Shaping a nanobody against an SRPBCC family protein

Let's begin with a phenylalanine. It sits in a loop between a proline and the start of a helix, and its ring marks a largely hydrophobic site on our target, an SRPBCC family protein from Gammaproteobacteria.

Here is the target: MPKQRIAITQDFPASRDAVFAHLTDHNKVGPILGAKMERIKDGDDAPNGVHSVRKVSIGPLSFEETVVRHEPPARMEYTVTSKAPIKNHRGIMLFEDTSDGCRLHYEILFDGRLPFTGGLIRKQLEAAIRKGLSRYARSLA

And here is the starting nanobody: QVQLQESGGGLVQAGGSLRLSCAASGNTYSGFIMGWYRQAPGKEREFVAAITGDGSTNYADSVKGRFTISRDNAKNTVYLQMNSLKPEDTAVYYCASGIDGYWGQGTQVTVSS

Co-folded model of the target and the binder:
Amino acid sequence: MPKQRIAITQDFPASRDAVFAHLTDHNKVGPILGAKMERIKDGDDAPNGVHSVRKVSIGPLSFEETVVRHEPPARMEYTVTSKAPIKNHRGIMLFEDTSDGCRLHYEILFDGRLPFTGGLIRKQLEAAIRKGLSRYARSLA
Amino acid sequence: QVQLQESGGGLVQAGGSLRLSCAASGNTYSGFIMGWYRQAPGKEREFVAAITGDGSTNYADSVKGRFTISRDNAKNTVYLQMNSLKPEDTAVYYCASGIDGYWGQGTQVTVSS
């Protein structure tokens, strides 16, 4: 029962296939989500598929995330699988077609590892992700 | 591995000040968020203050305006400046690392009236 929740809806003026491929590519998504990211393990059946692992770096902080669900072009889910300032984490990206492109529903659930730190993390993470997704959407137009 | 070493505790009269230090050492980065917590005899451990690597802070209501958390990233050290101390601030003060969940051994602060 994580206490922190981010929920973002973002429209993109590009196909669901193209946006899904970009946002789920561990080697490309980092700048959009406000971090440096790199795939360090290929997935079972595809490089960015289930059980693929990415290293996330934000300044001196680094940790690893593992994909646990990958259903192109509609759904990807991932979780933190190394020591990190958050725990009980799940990220969920859901994509649907719209008349002018596609829509992402992005939900992130987590707790702060230390008591009373989750709110600080949620505020900064949500702001960075909203800004990055908005900028990416504008770049597609 | 990360080791956390608190210092600066002691006995002080009400109205006085103390500065606690928490040095992180070892071969591993100590973490993005650092925090101070305290536990008085017979009470649960409670939050005092937290600071992110970029300097954003959060404080318990009971210490706002009296305590200041700060950070020296070059030294991997976090500080808690405690001013206008009250007997109710008497507790063991613990430092904790947010990335790996390590806690220090604690340092006693005793505020006499």

Every structure and outcome here is a computed prediction, untested at the bench. Numbering runs sequentially along each chain, without an antibody scheme.

That ring is the target's Phe116, and the binder's framework Phe47 rests against it. Next door, binder Tyr37 hydrogen-bonds to the backbone of target Pro115. Of the three binding loops, CDR1 meets the target's Leu61, Thr117 and Ile121, CDR2 meets helical Leu120 and Gln124, and CDR3 meets loop residues Lys83, Ala84 and Leu114. Each variant is built from the best design so far, which I'll call the incumbent.

1. We start with Asp54Arg in CDR2, where the aspartate hydrogen-bonds to target Gln124. The binder with this edit should bind about as avidly as the incumbent, so the starting design stays. Arginine only grazes Gln124, while binder Thr52 picks up a hydrogen bond to it and binder Asn58 leaves target Leu120. The gains and losses may simply cancel.

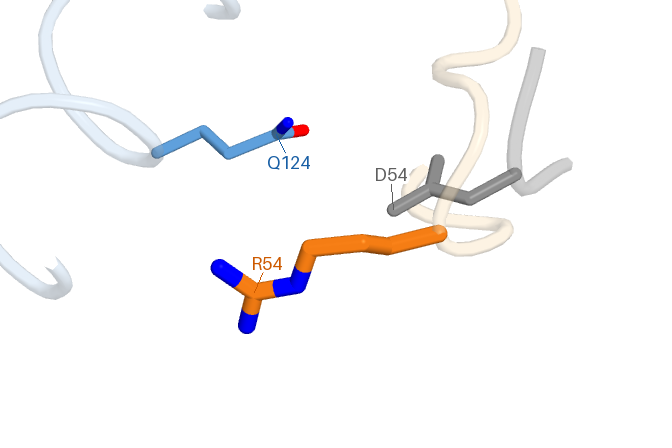
Asp54Arg beside target Gln124, with the old side chain gray, the new one orange and the target blue. Throughout, dashed lines are the polar contacts of just the one model drawn; the discussion ignores those that don't recur across predictions.

2. Let's talk about Met34Val/Gly53Trp, in CDR1 and CDR2 respectively, where neither old residue keeps steady contact with the target. The pair is predicted to help binding, and both edits carry forward. Valine makes no steady contact either, but tryptophan lies against target Pro60. Aromatic rings pack well on proline, which suggests an explanation, although this variant alone can't divide the credit.

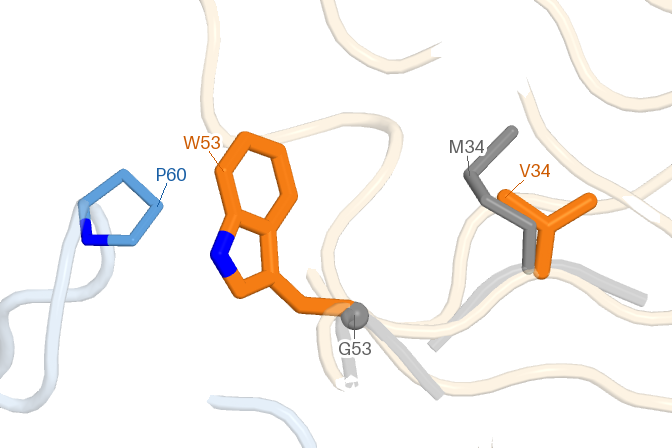
Met34Val/Gly53Trp, shown with target Pro60.

3. Tyr29Ser replaces a CDR1 tyrosine that only brushes target Pro60 and Leu61. This variant is expected to bind better, and it becomes the incumbent. Serine hydrogen-bonds to the backbone of Pro60, and the binder gains packing elsewhere: Phe32 on target Pro60, Tyr37 on target Leu114 and Ile99 on target Pro85. The shorter side chain plausibly places its hydroxyl better and lets the surfaces settle together.

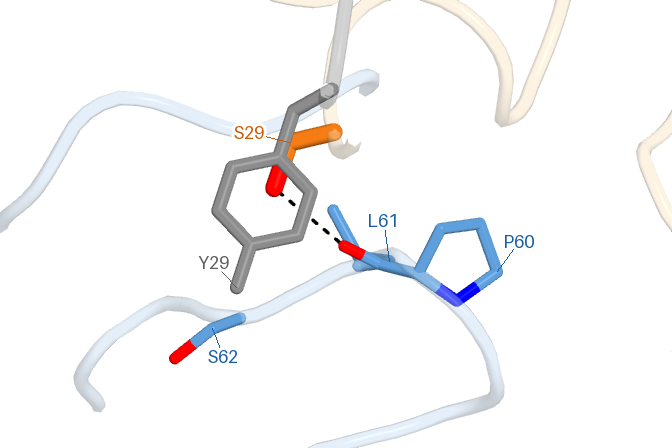
Tyr29Ser with target Pro60, Leu61 and Ser62.

4. Gly98Ala adds a methyl group in CDR3, where glycine lightly touches target Ala84, Pro85, Arg113 and Leu114. The edited binder should bind less avidly than the incumbent, so glycine stays. Notice that alanine does pack against Pro85 and Leu114, so added contact is no guarantee of improvement. Perhaps the space is too tight, or the loop needs a backbone shape that glycine adopts more easily.

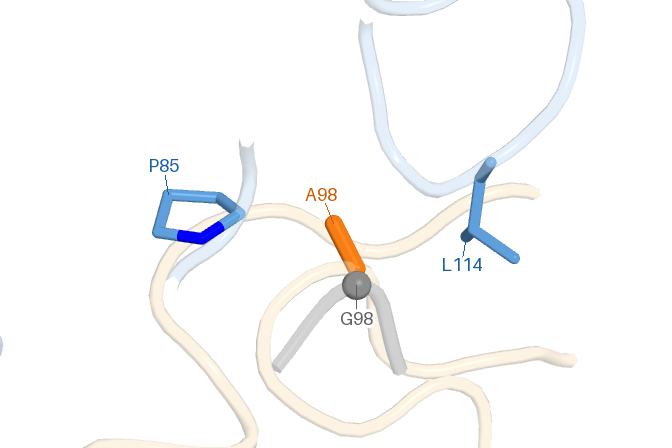
Gly98Ala with target Pro85 and Leu114.

5. Consider Trp53Gly, which removes the CDR2 ring now lying against target Gly59 and Pro60. It is predicted to hurt binding badly, and we keep tryptophan. Glycine makes no steady contact, and the losses spread: binder Ser29 and Phe32 lose their hydrogen bond and packing at Pro60, and binder Thr52 stops packing against target Gln124. Because Val34 is unchanged, this isolates the value of the tryptophan, which seems to brace its neighbors too.

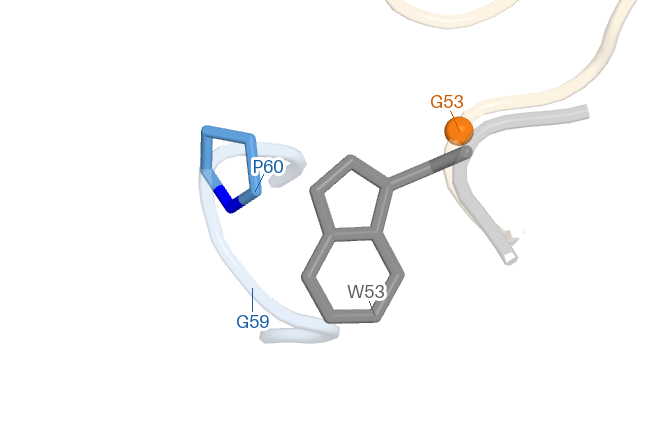
Trp53Gly with target Gly59 and Pro60.

6. Gly98Ile puts a branched side chain where the CDR3 glycine skims target Ala84, Pro85, Arg113 and Leu114. This variant is expected to bind far worse and is set aside. No reliable bound arrangement emerges, so I have no new contacts to describe. Given the alanine result, crowding or backbone strain is a reasonable guess.

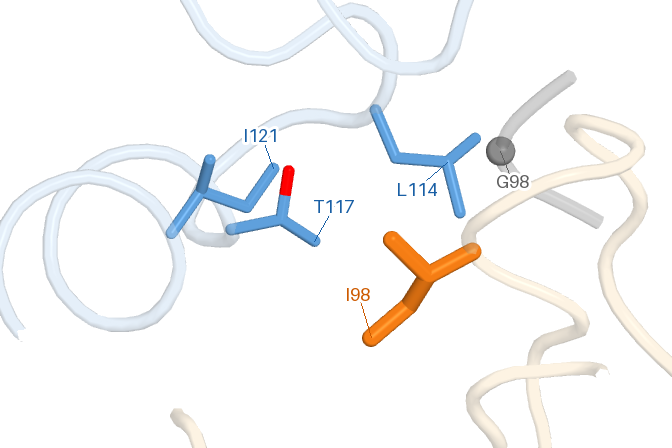
Gly98Ile with target Leu114, Thr117 and Ile121.

7. Thr52Ile changes a CDR2 threonine that packs against target Leu120 and Gln124 and hydrogen-bonds to the latter. With it, the binder should bind more avidly than the incumbent, and the edit is kept. Isoleucine gives up that bond and nestles against target Leu120 and Ile121, so hydrocarbon probably suits this greasy helix face better than a hydroxyl. Nearby contacts shuffle: binder Trp53 takes over target Leu61 from Phe32, binder Ile33 likewise takes over target Pro85, and binder Ser29 trades its hydrogen bond to target Pro60 for packing.

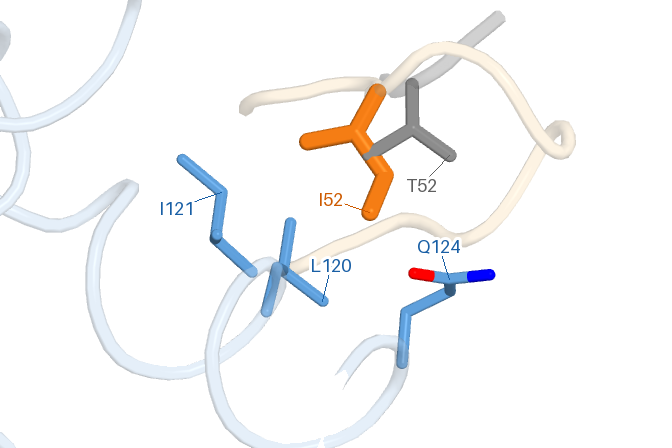
Thr52Ile with target Leu120, Ile121 and Gln124.

8. Let's look at Phe32Tyr, which adds a hydroxyl to a CDR1 ring resting on target Pro60. It leaves predicted binding about the same, so phenylalanine remains. Tyrosine rests on the same proline, and its hydroxyl apparently finds nothing useful to do.

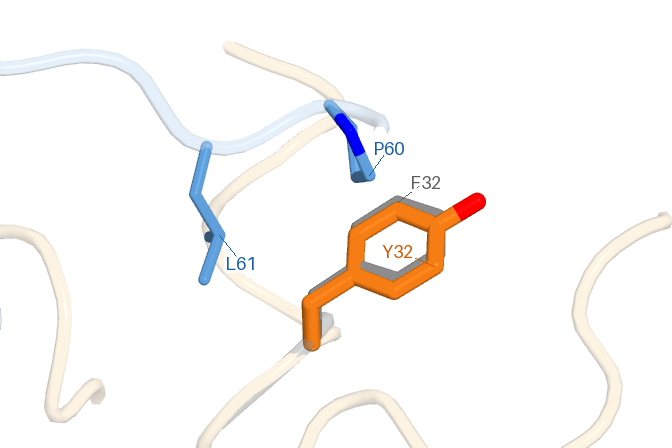
Phe32Tyr with target Pro60 and Leu61.

9. Gly98Asn brings a polar amide to the CDR3 position that grazes target Ala84, Pro85, Arg113 and Leu114. The variant is predicted to bind worse, and the incumbent holds. Asparagine presses on Pro85, but binder Ser29 loses its packing on target Pro60, and binder Trp103 loses its packing on target Leu114. Polar and nonpolar replacements have both fallen short, which points toward size or backbone shape as the problem.

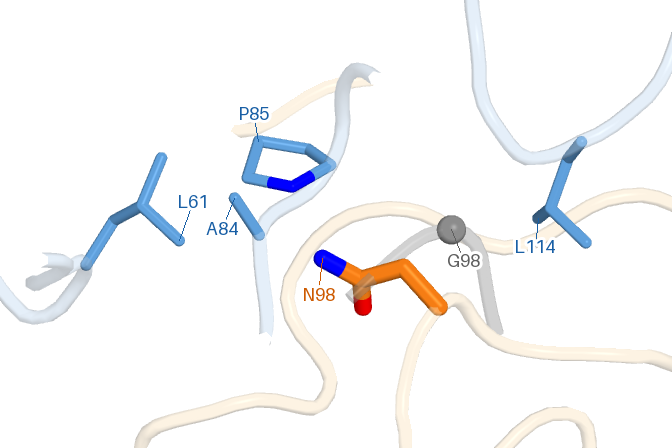
Gly98Asn with target Leu61, Ala84, Pro85 and Leu114.

10. Thr57Asn swaps one small polar residue for another in CDR2, where threonine just reaches target Leu120. This binder should bind about as avidly as the incumbent, which we retain. Asparagine makes the same glancing contact, suggesting that the position lies at the rim of the interface.

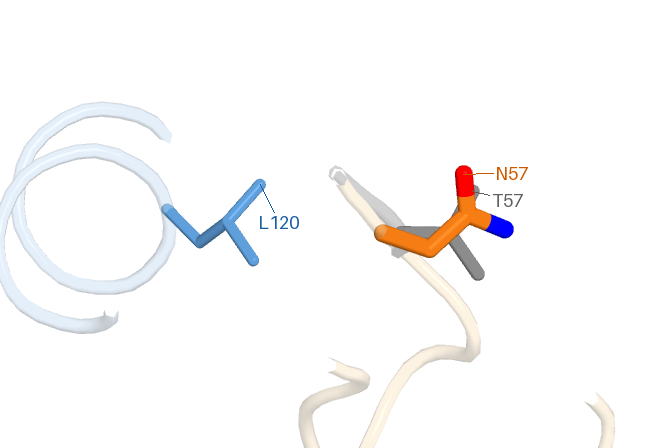
Thr57Asn with target Leu120.

11. Now take Phe32Ile, replacing the CDR1 ring on target Pro60 with a branched aliphatic group. It makes little difference to predicted binding and isn't adopted. Isoleucine contacts both Pro60 and target Leu61. Meanwhile binder Ile99 shifts from Leu61 to target Lys83 and Pro85, and binder Ser29 stops packing on Pro60. It looks like an even trade, with no need for an aromatic ring here.

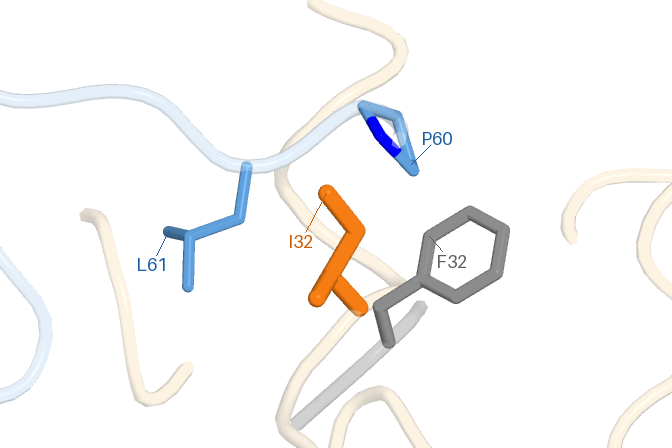
Phe32Ile with target Pro60 and Leu61.

12. Thr57Phe installs a large ring where the CDR2 threonine brushes target Leu120. The variant is expected to bind about equally well, so threonine stays. Phenylalanine also only brushes Leu120, and binder Ser29 loses its packing on target Pro60. Hydrophobic bulk presumably earns little when it isn't buried against the target.

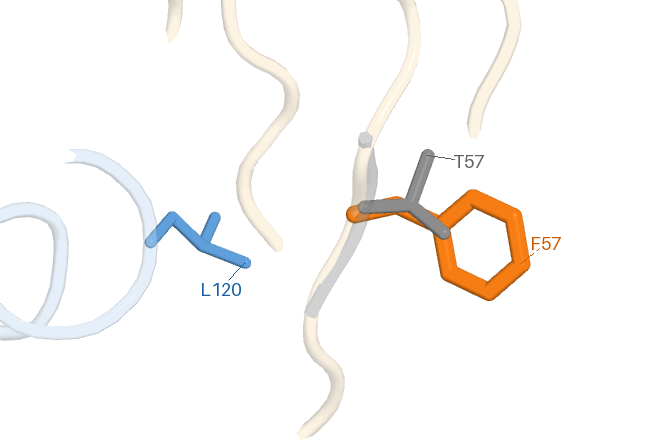
Thr57Phe with target Leu120.

13. Ile33Pro alters a CDR1 residue that currently lies against target Pro85. The binder with proline should bind more avidly than the incumbent, and it takes over. Proline keeps that contact, while binder Trp53 gains packing on Pro85 and a hydrogen bond to target Gln124. Binder Ile99 recovers the backbone hydrogen bond to target Ala84 that it had at the start, though binder Phe32 and Trp103 lose their packing on target Pro60 and Leu114 respectively. My inference is that proline constrains the backbone in a way that positions its neighbors better.

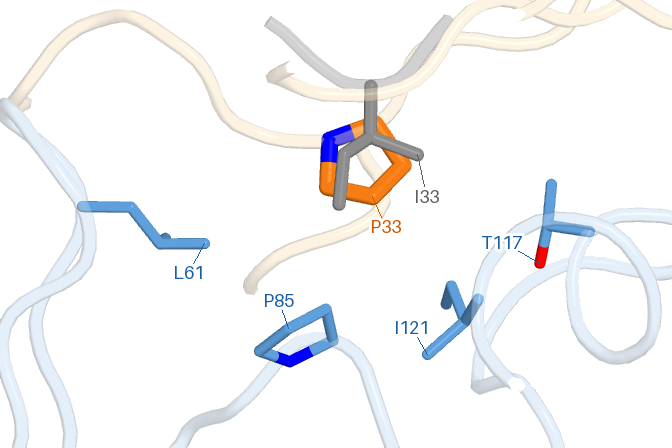
Ile33Pro with target Leu61, Pro85, Thr117 and Ile121.

14. Let's turn to Ala50Arg in CDR2, where alanine makes faint contact with target Phe116, Thr117 and Leu120. It is predicted to hurt binding severely, and alanine stays. The variant can't be placed on the target with confidence, so its contacts are unknown. A long, charged side chain probably has neither room nor a partner against this hydrophobic patch.

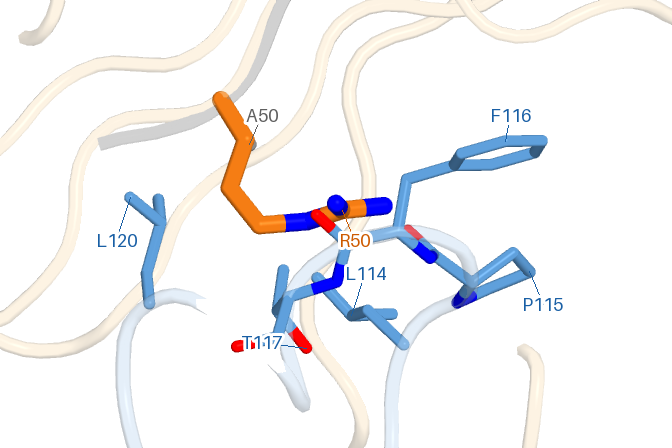
Ala50Arg, laid onto the earlier design's pose, with target Leu114, Pro115, Phe116, Thr117 and Leu120.

15. Gly35Phe adds a ring at the end of CDR1, where glycine scarcely touches target Leu114. This variant is expected to bind far worse, and it is dropped. Again there is no trustworthy complex to inspect. The glycine may leave a hollow that the target's loop needs, and phenylalanine would fill it.

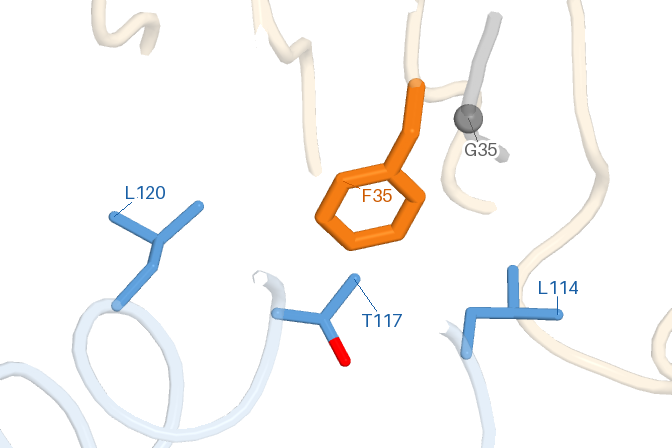
Gly35Phe with target Leu114, Thr117 and Leu120.

16. Ser56Arg/Gly98Tyr changes a CDR2 serine that grazes target Leu120 and the CDR3 glycine that skims target Ala84, Pro85, Arg113 and Leu114. With both edits, the binder should bind far less avidly than the incumbent, so neither is kept. Arginine lies against target Lys123 and Gln124, and tyrosine against target Leu61, Ala84, Pro85 and Arg113. But binder Ala96 leaves Leu114, and binder Ile99 loses its packing and backbone bond with Ala84, bonding to target Lys83 instead. The other position 98 variants make me suspect tyrosine, though the two edits aren't tested apart.

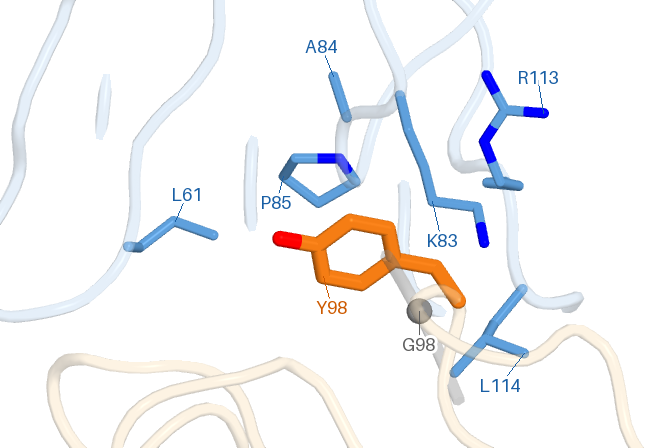
Gly98Tyr with target Leu61, Lys83, Ala84, Pro85, Arg113 and Leu114.

The best design overall is variant 13, carrying Tyr29Ser/Ile33Pro/Met34Val/Thr52Ile/Gly53Trp. It is predicted to bind far better than the starting nanobody, and its interface is modelled with confidence.

Here is its sequence: QVQLQESGGGLVQAGGSLRLSCAASGNTSSGFPVGWYRQAPGKEREFVAAIIWDGSTNYADSVKGRFTISRDNAKNTVYLQMNSLKPEDTAVYYCASGIDGYWGQGTQVTVSS

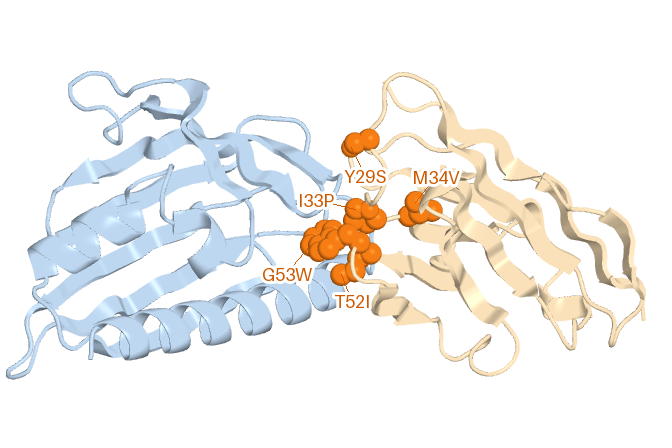
The whole final complex, with the target pale blue, the binder pale orange and side chains that differ from the start as orange spheres.

So what does this target want? The predictions favor hydrophobic packing from CDR2. Binder Trp53 is central, spreading a broad aromatic surface across target Ile58, Leu61, Pro85, Ile121 and Gln124 and hydrogen-bonding to that glutamine. Beside it, aliphatic Ile52 covers target Leu120 and Ile121. In CDR1 they favor a small hydrogen-bond donor, Ser29, at the backbone of target Pro60, and a proline at 33 against target Pro85. The contribution of binder Val34 remains unknown.

The favored design also keeps contacts from residues that are never varied: binder Tyr37 and Phe47 on target Pro115 and Phe116, binder Asn58 on target Leu120 and the Phe116 backbone, and binder Ala96, Ile99 and Asp100 on target Leu114, Ala84 and Lys83 respectively. Binder positions 32, 54 and 57 tolerate the replacements tried, without clear gain.

Finally, the predictions argue against treating every light contact as a gap to fill. They favor keeping glycine at binder position 98, where even alanine is a setback, and avoiding a bulky ring at 35 or a long, charged side chain at 50.